# Changing a minibinder against an RlpA-like domain

The target is an RlpA-like protein double-psi beta-barrel domain-containing protein from Actinomycetota.

Target sequence: MACGGTYQHDKMVAAHRTLPCGTRLRVKNLRNGRRVTVTVKDRGPFGDDDFILDLSRGAAKKLRFVRAGTARVRAVVLHN

Starting binder: QRLRRRERIFDSPAASNAAAEAALQEAARNPRSRIRSVEMPVRRRGAGPGAREGLPDEDLRRLVVTLLQ

Modelled complex:
Amino acid sequence: MACGGTYQHDKMVAAHRTLPCGTRLRVKNLRNGRRVTVTVKDRGPFGDDDFILDLSRGAAKKLRFVRAGTARVRAVVLHN
Amino acid sequence: QRLRRRERIFDSPAASNAAAEAALQEAARNPRSRIRSVEMPVRRRGAGPGAREGLPDEDLRRLVVTLLQ
């Protein structure tokens, strides 16, 4: 991953084009109300700008959108 | 893949995403920002057992074939 470490699909991590590494986001899937906290550890998505975040498979699994592949979410930046 | 909801709303998705991107960046940059939450479209990483997990697309200048194992 661009922020260091090996990508592990079961970890709660996200990719974003410019957010600082280590940025924590609480993400709520608006379809079902499920929530997960993810940490920005990678860059992207690149190419098509239709998406703001790429979420790890584990995060998508907790949010129940693995098969759909996409979701509309509400995200909150967490400041420690 | 319908780009609008029943012709009542007719906005470009790219314009909406640009606004969401800017709001997210401001919230992250400034802890005192009044931005509480940002709605956005997100994607699952293309996880497959076969090929591309573990390689971010933005930095594939040197592809390591052994990652296909």
């Amino acid at each position: 991953m661009a922020c260091g470490g090996t990508y592990q699909h079961d970890k709660m991590v996200a990719a974003h084009r410019t957010l600082p590494c280590g940025t924590r986001l609480r993400v709520k899937n608006l379809r079902n109300g499920r929530r997960v906290t993810v940490t920005v550890k990678d860059r992207g998505p690149f190419g098509d700008d239709d998406f703001i975040l790429d979420l790890s498979r584990g995060a998508a699994k907790k949010l129940r959108f693995v098969r759909a592949g996409t979701a509309r979410v509400r995200a909150v930046v967490l400041h420690n | 893949q319908r780009l609008r909801r029943r012709e009542r709303i007719f906005d470009s998705p790219a314009a909406s995403n640009a606004a969401a991107e800017a709001a997210l960046q401001e919230a992250a940059r400034n802890p005192r920002s009044r931005i509480r939450s940002v709605e956005m479209p997100v994607r699952r990483r293309g996880a497959g057992p076969g090929a591309r997990e573990g390689l971010p697309d933005e930095d594939l200048r040197r592809l390591v074939v052994t990652l296909l194992q």

All structures and binding effects described here were predicted by computer rather than measured.

## 1. N17G

The starting binder served as the reference, the best design so far. Its N17, in the first helix, hydrogen-bonded to the backbone of target D49 and D50. N17G amounted to a predicted downgrade in binding and was dropped. Glycine only grazed target D49 and I52, and binder P41 lost its backbone bond to I52. Removing a polar anchor probably loosened the helix's hold on this target loop.

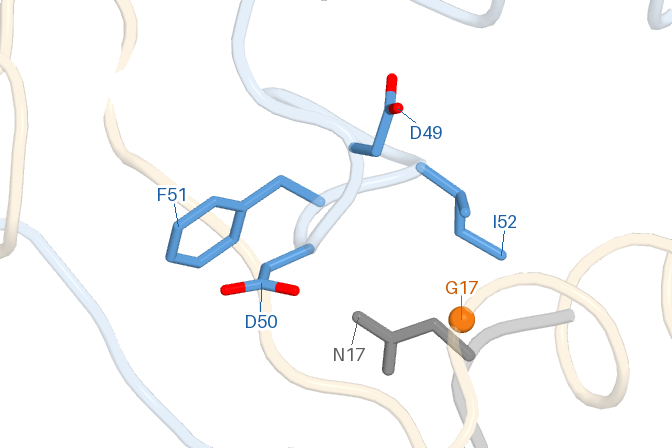
N17G beside target D49, D50 and I52, with the old side chain gray, the new one orange and target residues blue. In every panel, a dashed line is a polar contact in that particular model; the text counts only contacts that most of the models share.

## 2. A27N, V42L, R44K

Binder A27 touched target V77 and H79. On the binder's second strand, V42 nestled among target L53, L55, F65, A71 and V73, while R44 lay against A60, F65, V66 and G69. This mutant was judged likely to bind far less avidly than the reference, which stayed. No reliable complex emerged. Leucine may have crowded valine's pocket, though any of the changes could have been responsible.

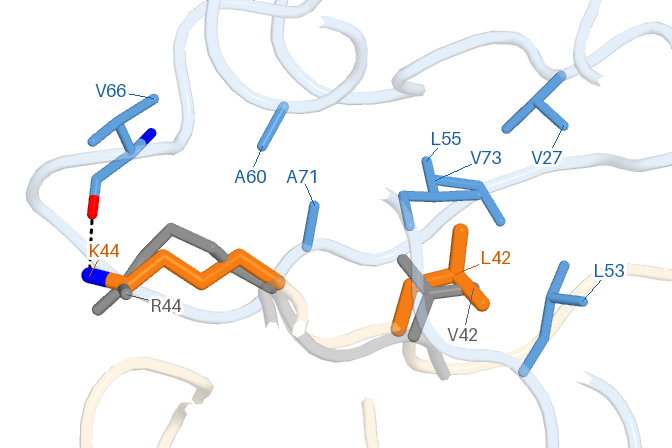
V42L and R44K near target L53, L55, V66 and V73.

## 3. E21D, L24Q, A28I

Along the binder's first helix, E21 hydrogen-bonded to target H16, L24 touched L19, and A28 touched V77. Adopting these changes was predicted to bring a large loss of binding, so they were discarded. The binder's placement was uncertain. Aspartate might have fallen short of H16, and polar glutamine might have suited L19 poorly.

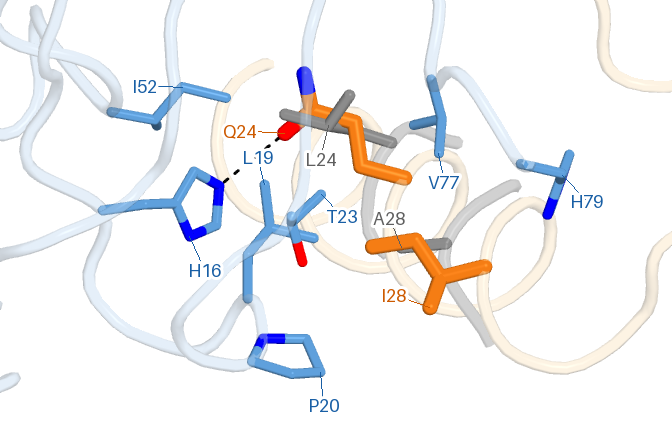
L24Q and A28I near target L19, P20 and V77.

## 4. L24M, S37D, P56D

Binder L24 rested against target L19, strand residue S37 met R74, and loop residue P56 had no steady partner. Together the changes weakened predicted binding and were not kept. M24 still touched target L19, while D37 and D56 formed salt bridges with target R74 and R31. Binder A28, however, lost target V77. Exposed charge pairs often gain little over contact with water, which may be why they did not help.

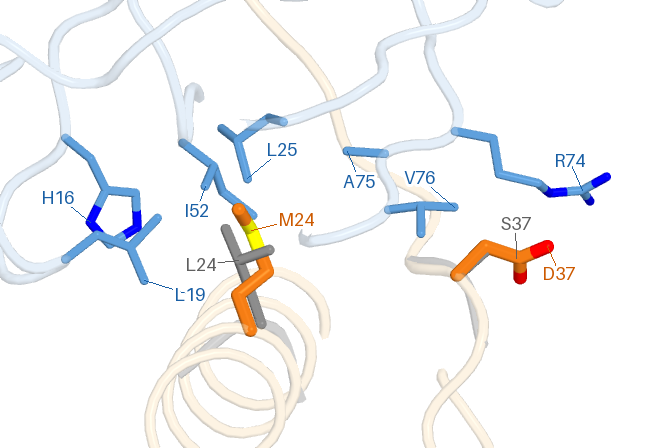
L24M and S37D near target L19 and R74.

## 5. M40L, V42L, E58P

Binder M40 lay against target I52, L53 and A75, V42 occupied the neighboring hydrophobic pocket, and E58 made no lasting contact. This mutant was computed to bind far more weakly than the reference and was set aside. It found no dependable position. The leucines may have fitted badly, or proline may have disturbed the binder's third helix.

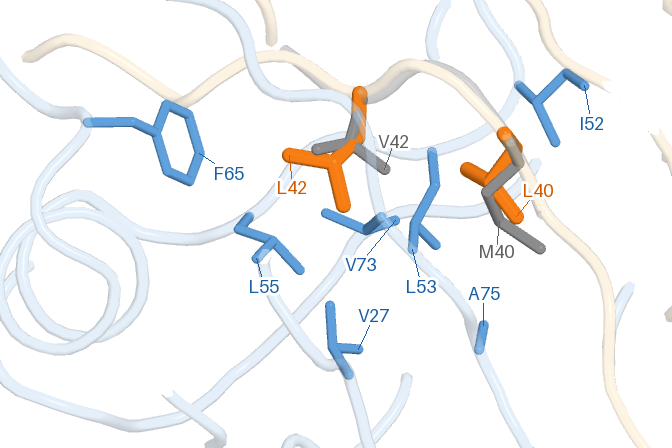
M40L and V42L among target I52, L53, F65 and V73.

## 6. N17W, L24R, A27T

Binder N17 bonded to the backbone of target D49 and D50, L24 touched L19, and A27 met V77 and H79. The prediction was severely impaired binding, leaving the reference in place. With the arrangement unresolved, bulk at position 17 and charge beside a target leucine were only plausible causes.

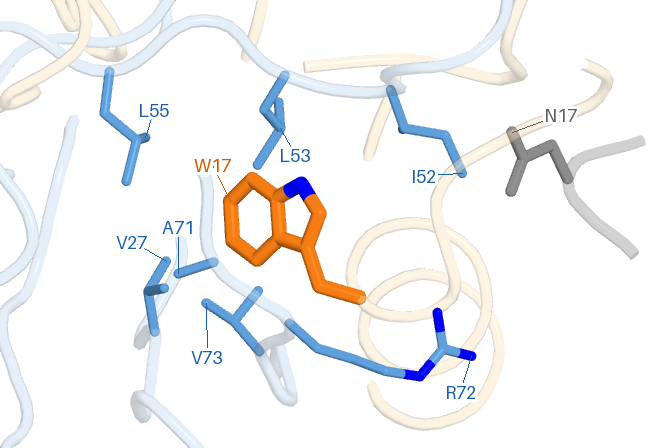
N17W overlaid on the reference pose, with target I52, L53 and V73.

## 7. P41K, V42L, R44K

Binder P41 contacted target F51 and I52, V42 sat in its pocket, and R44 bonded to the backbone of target V66 and G69. The set represented a major predicted downgrade and was rejected. No trustworthy structure resulted. Lysine keeps arginine's charge but lacks its broad hydrogen-bonding tip, which perhaps mattered near V66.

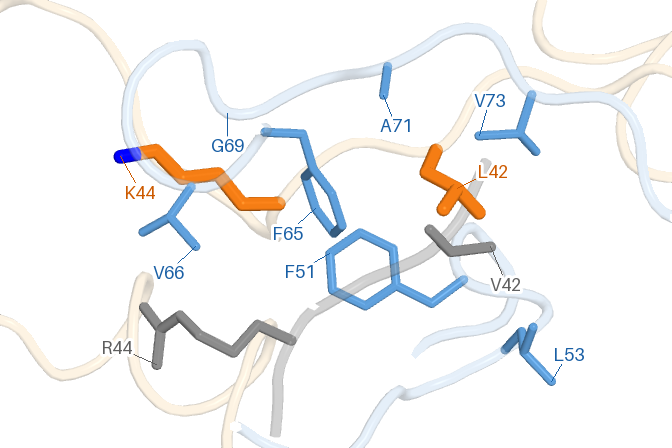
V42L and R44K near target L53, F65, V66 and G69.

## 8. P31L, V42M, R44F

Binder loop residue P31 touched target H79, while V42 and R44 flanked target F65. This mutant was expected to bind much less avidly than the reference and went no further. Its docking was unreliable. Methionine may have been too long for the pocket, and phenylalanine's side chain could not donate a hydrogen bond.

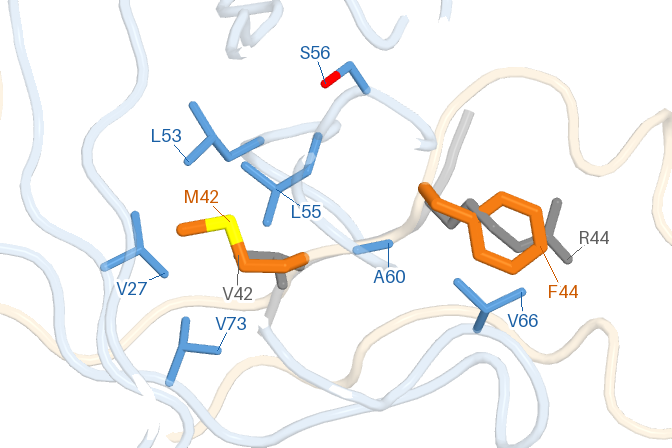
V42M and R44F near target L55, A60 and V66.

## 9. E21D, L24G, V42A

Binder E21 bonded to target H16, L24 met L19, and V42 contacted the cluster around L53 and V73. Taking on these changes meant a steep predicted loss of binding, so the reference held. No clear binding mode appeared. Every side chain became shorter, possibly leaving gaps along both helix and strand.

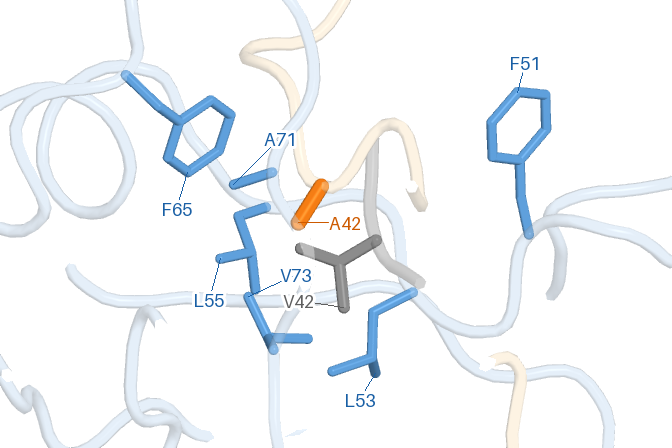
V42A among target L53, L55, F65 and V73.

## 10. A28V, P31Y, R43E

Binder A28 touched target V77, and P31 touched H79. R43 lay against target F51, formed a salt bridge with D54 and made backbone bonds with L53 and L55. The changes greatly weakened predicted binding and were dropped. The complex was poorly defined, but glutamate beside target D54 would plausibly have been repelled.

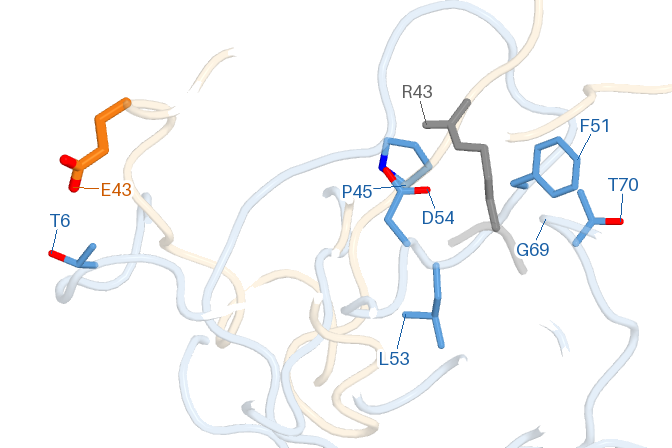
R43E overlaid on the reference pose, near target F51 and D54.

## 11. A28V, R36D, R43H

Binder A28 contacted target V77, R36 only brushed A75 and V76, and R43 engaged F51 and D54. This mutant was predicted to bind far more strongly and became the reference.

V28 reached target L19 and P20 as well as V77, while D36 remained peripheral. H43 gave up the salt bridge but kept the F51 contact and backbone bonds. Binder E21 also gained a hydrogen bond to target T18. Fuller hydrophobic contact and a more compact residue at 43 may have helped, but this mutant alone could not apportion the credit.

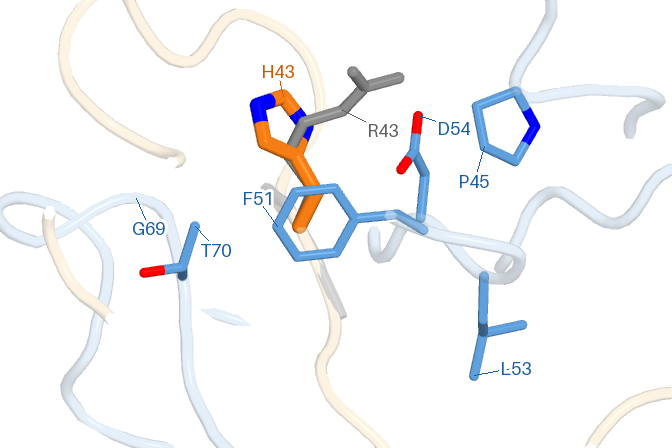
R43H near target F51, L53 and D54.

## 12. E21D, E39R, R52F

Binder E21 bonded to target H16 and T18, E39 lay against L30 and R74, and R52, in the second helix, formed a salt bridge with D50. Modelled binding was badly impaired, so mutant 11 remained the reference. No firm placement was found. Arginine at 39 could have repelled target R74, and phenylalanine could not pair with D50's charge.

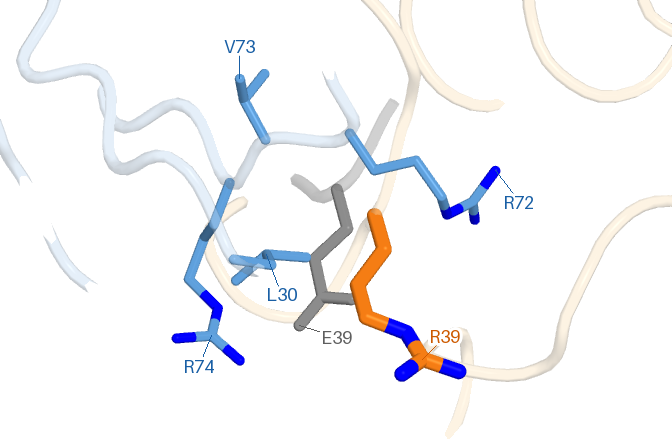
E39R near target L30, R72 and R74.

## 13. D36E, E39L, V42I

Binder D36 skimmed target A75 and V76, E39 met L30 and R74, and V42 touched L53, F65, A71 and V73. These changes made a large predicted downgrade and were discarded. The structure was too uncertain to explain it. Isoleucine may have overfilled the pocket, or the acid beside target R74 may have been missed.

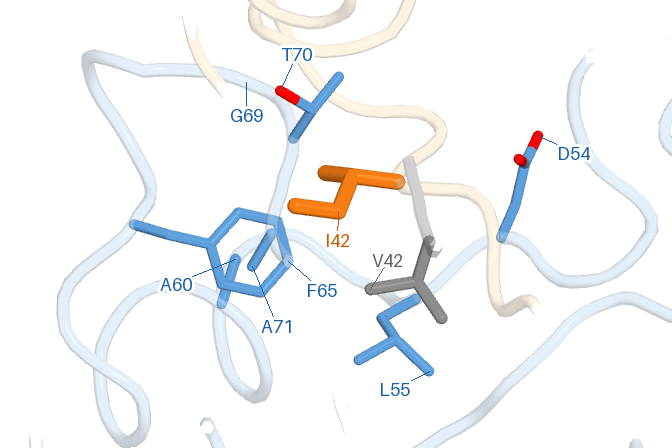
V42I overlaid on the reference pose, near target L55, F65 and A71.

## 14. H43R

Binder H43 rested on target F51, its backbone paired with L53 and L55. The H43R mutant was judged likely to bind far less avidly, and histidine stayed. Arginine restored the salt bridge to target D54, but the binder's first helix lost contacts with target D50, I52 and T18. This isolated histidine as a contributor to mutant 11's gain, perhaps because it let the helix seat better.

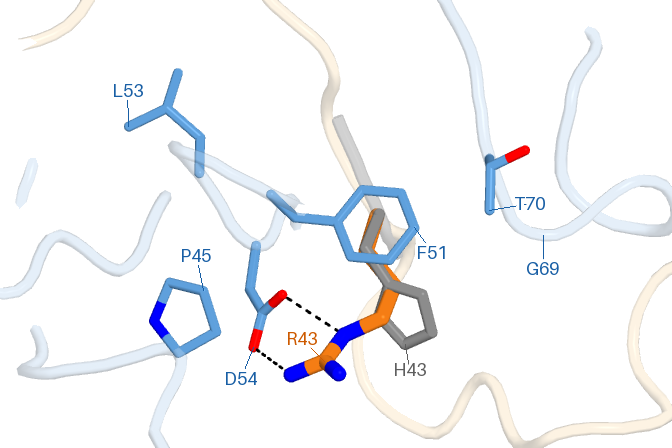
H43R near target F51, L53 and D54.

## 15. L24N, R45T, R62E

Binder L24 now made only glancing contacts. R45 touched target Y7 and formed a salt bridge with D42, while R62, on the third strand, lay against target R72 despite their like charges. The changes were expected to cause a large loss of binding and were not adopted. No convincing complex formed. Losing R45's interactions may have outweighed any relief of repulsion.

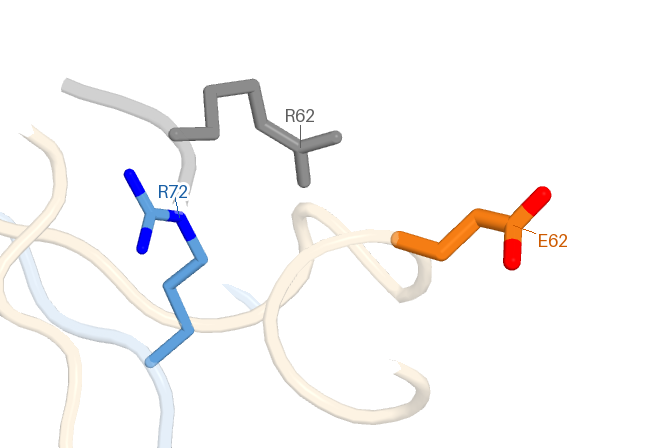
R62E overlaid on the reference pose, beside target R72.

## 16. M40F

Binder M40 touched target I52 and L53, with a backbone bond to V73. M40F improved predicted binding and became the reference. Phenylalanine preserved those interactions and added side-chain contact with target V73 and A75. Its broad, rigid ring probably covered this hydrophobic patch more fully than flexible methionine.

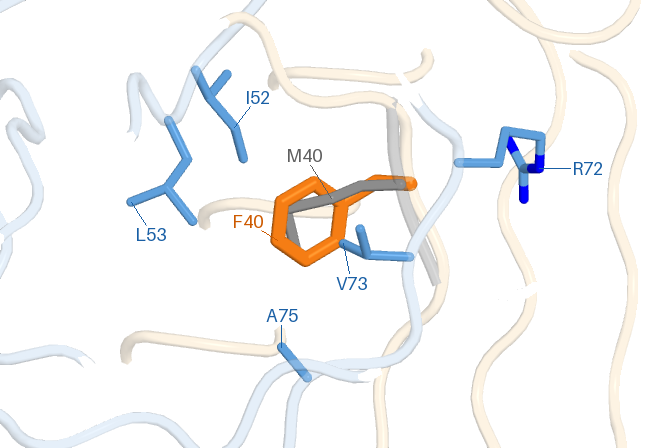
M40F among target I52, L53, V73 and A75.

## 17. H43R

In the new reference, binder H43 touched target F51 and also hydrogen-bonded to D54. With H43R, the binder was computed to bind far more weakly, so histidine was retained. Arginine formed salt bridges with target D48 and D54, yet binder Q25 lost target L19 and the backbone of T18. Again, the longer side chain seemed to come at the helix's expense.

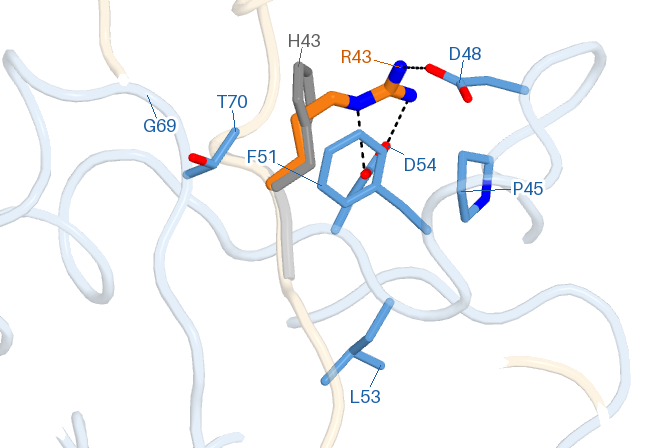
H43R near target D48, F51 and D54.

## What the predictions favor

Mutant 16 was the best design, carrying A28V, R36D, M40F and R43H, with predicted binding far above that of the start.

Final binder: QRLRRRERIFDSPAASNAAAEAALQEAVRNPRSRIDSVEFPVHRRGAGPGAREGLPDEDLRRLVVTLLQ

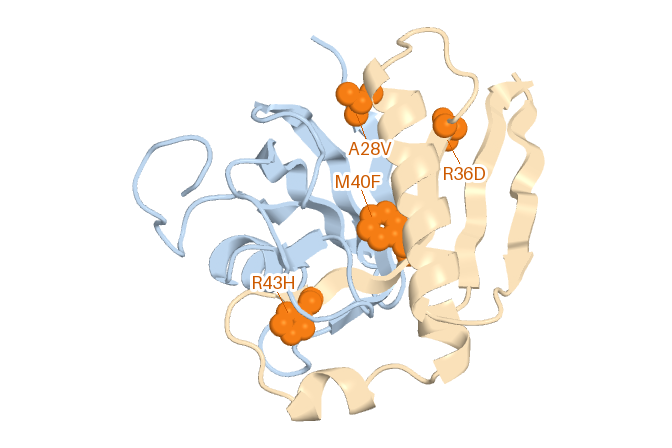
The final complex, with the target pale blue, the binder pale orange and changed side chains as orange spheres.

Binder residues 38 to 45 formed the core of the modelled interface, making backbone bonds with target L53, L55, G69, A71, V73 and A75. Single changes gave the firmest guidance. The predictions favor an aromatic ring at 40, histidine over arginine at 43, and asparagine over glycine at 17, where it bonded to the target's backbone.

Combined changes gave more tentative support to a small hydrophobe at 28 against target P20 and V77, glutamates at 21 and 39, and arginines at 44, 45 and 52. Valine looks safest at binder position 42: every mutant replacing it fared far worse, although it was never changed alone.

The predictions argue against resizing that valine, stripping polar anchors, or trading close fit for charge pairs. Added salt bridges repeatedly came with weaker predicted binding, whereas both gains came with fuller hydrophobic contact.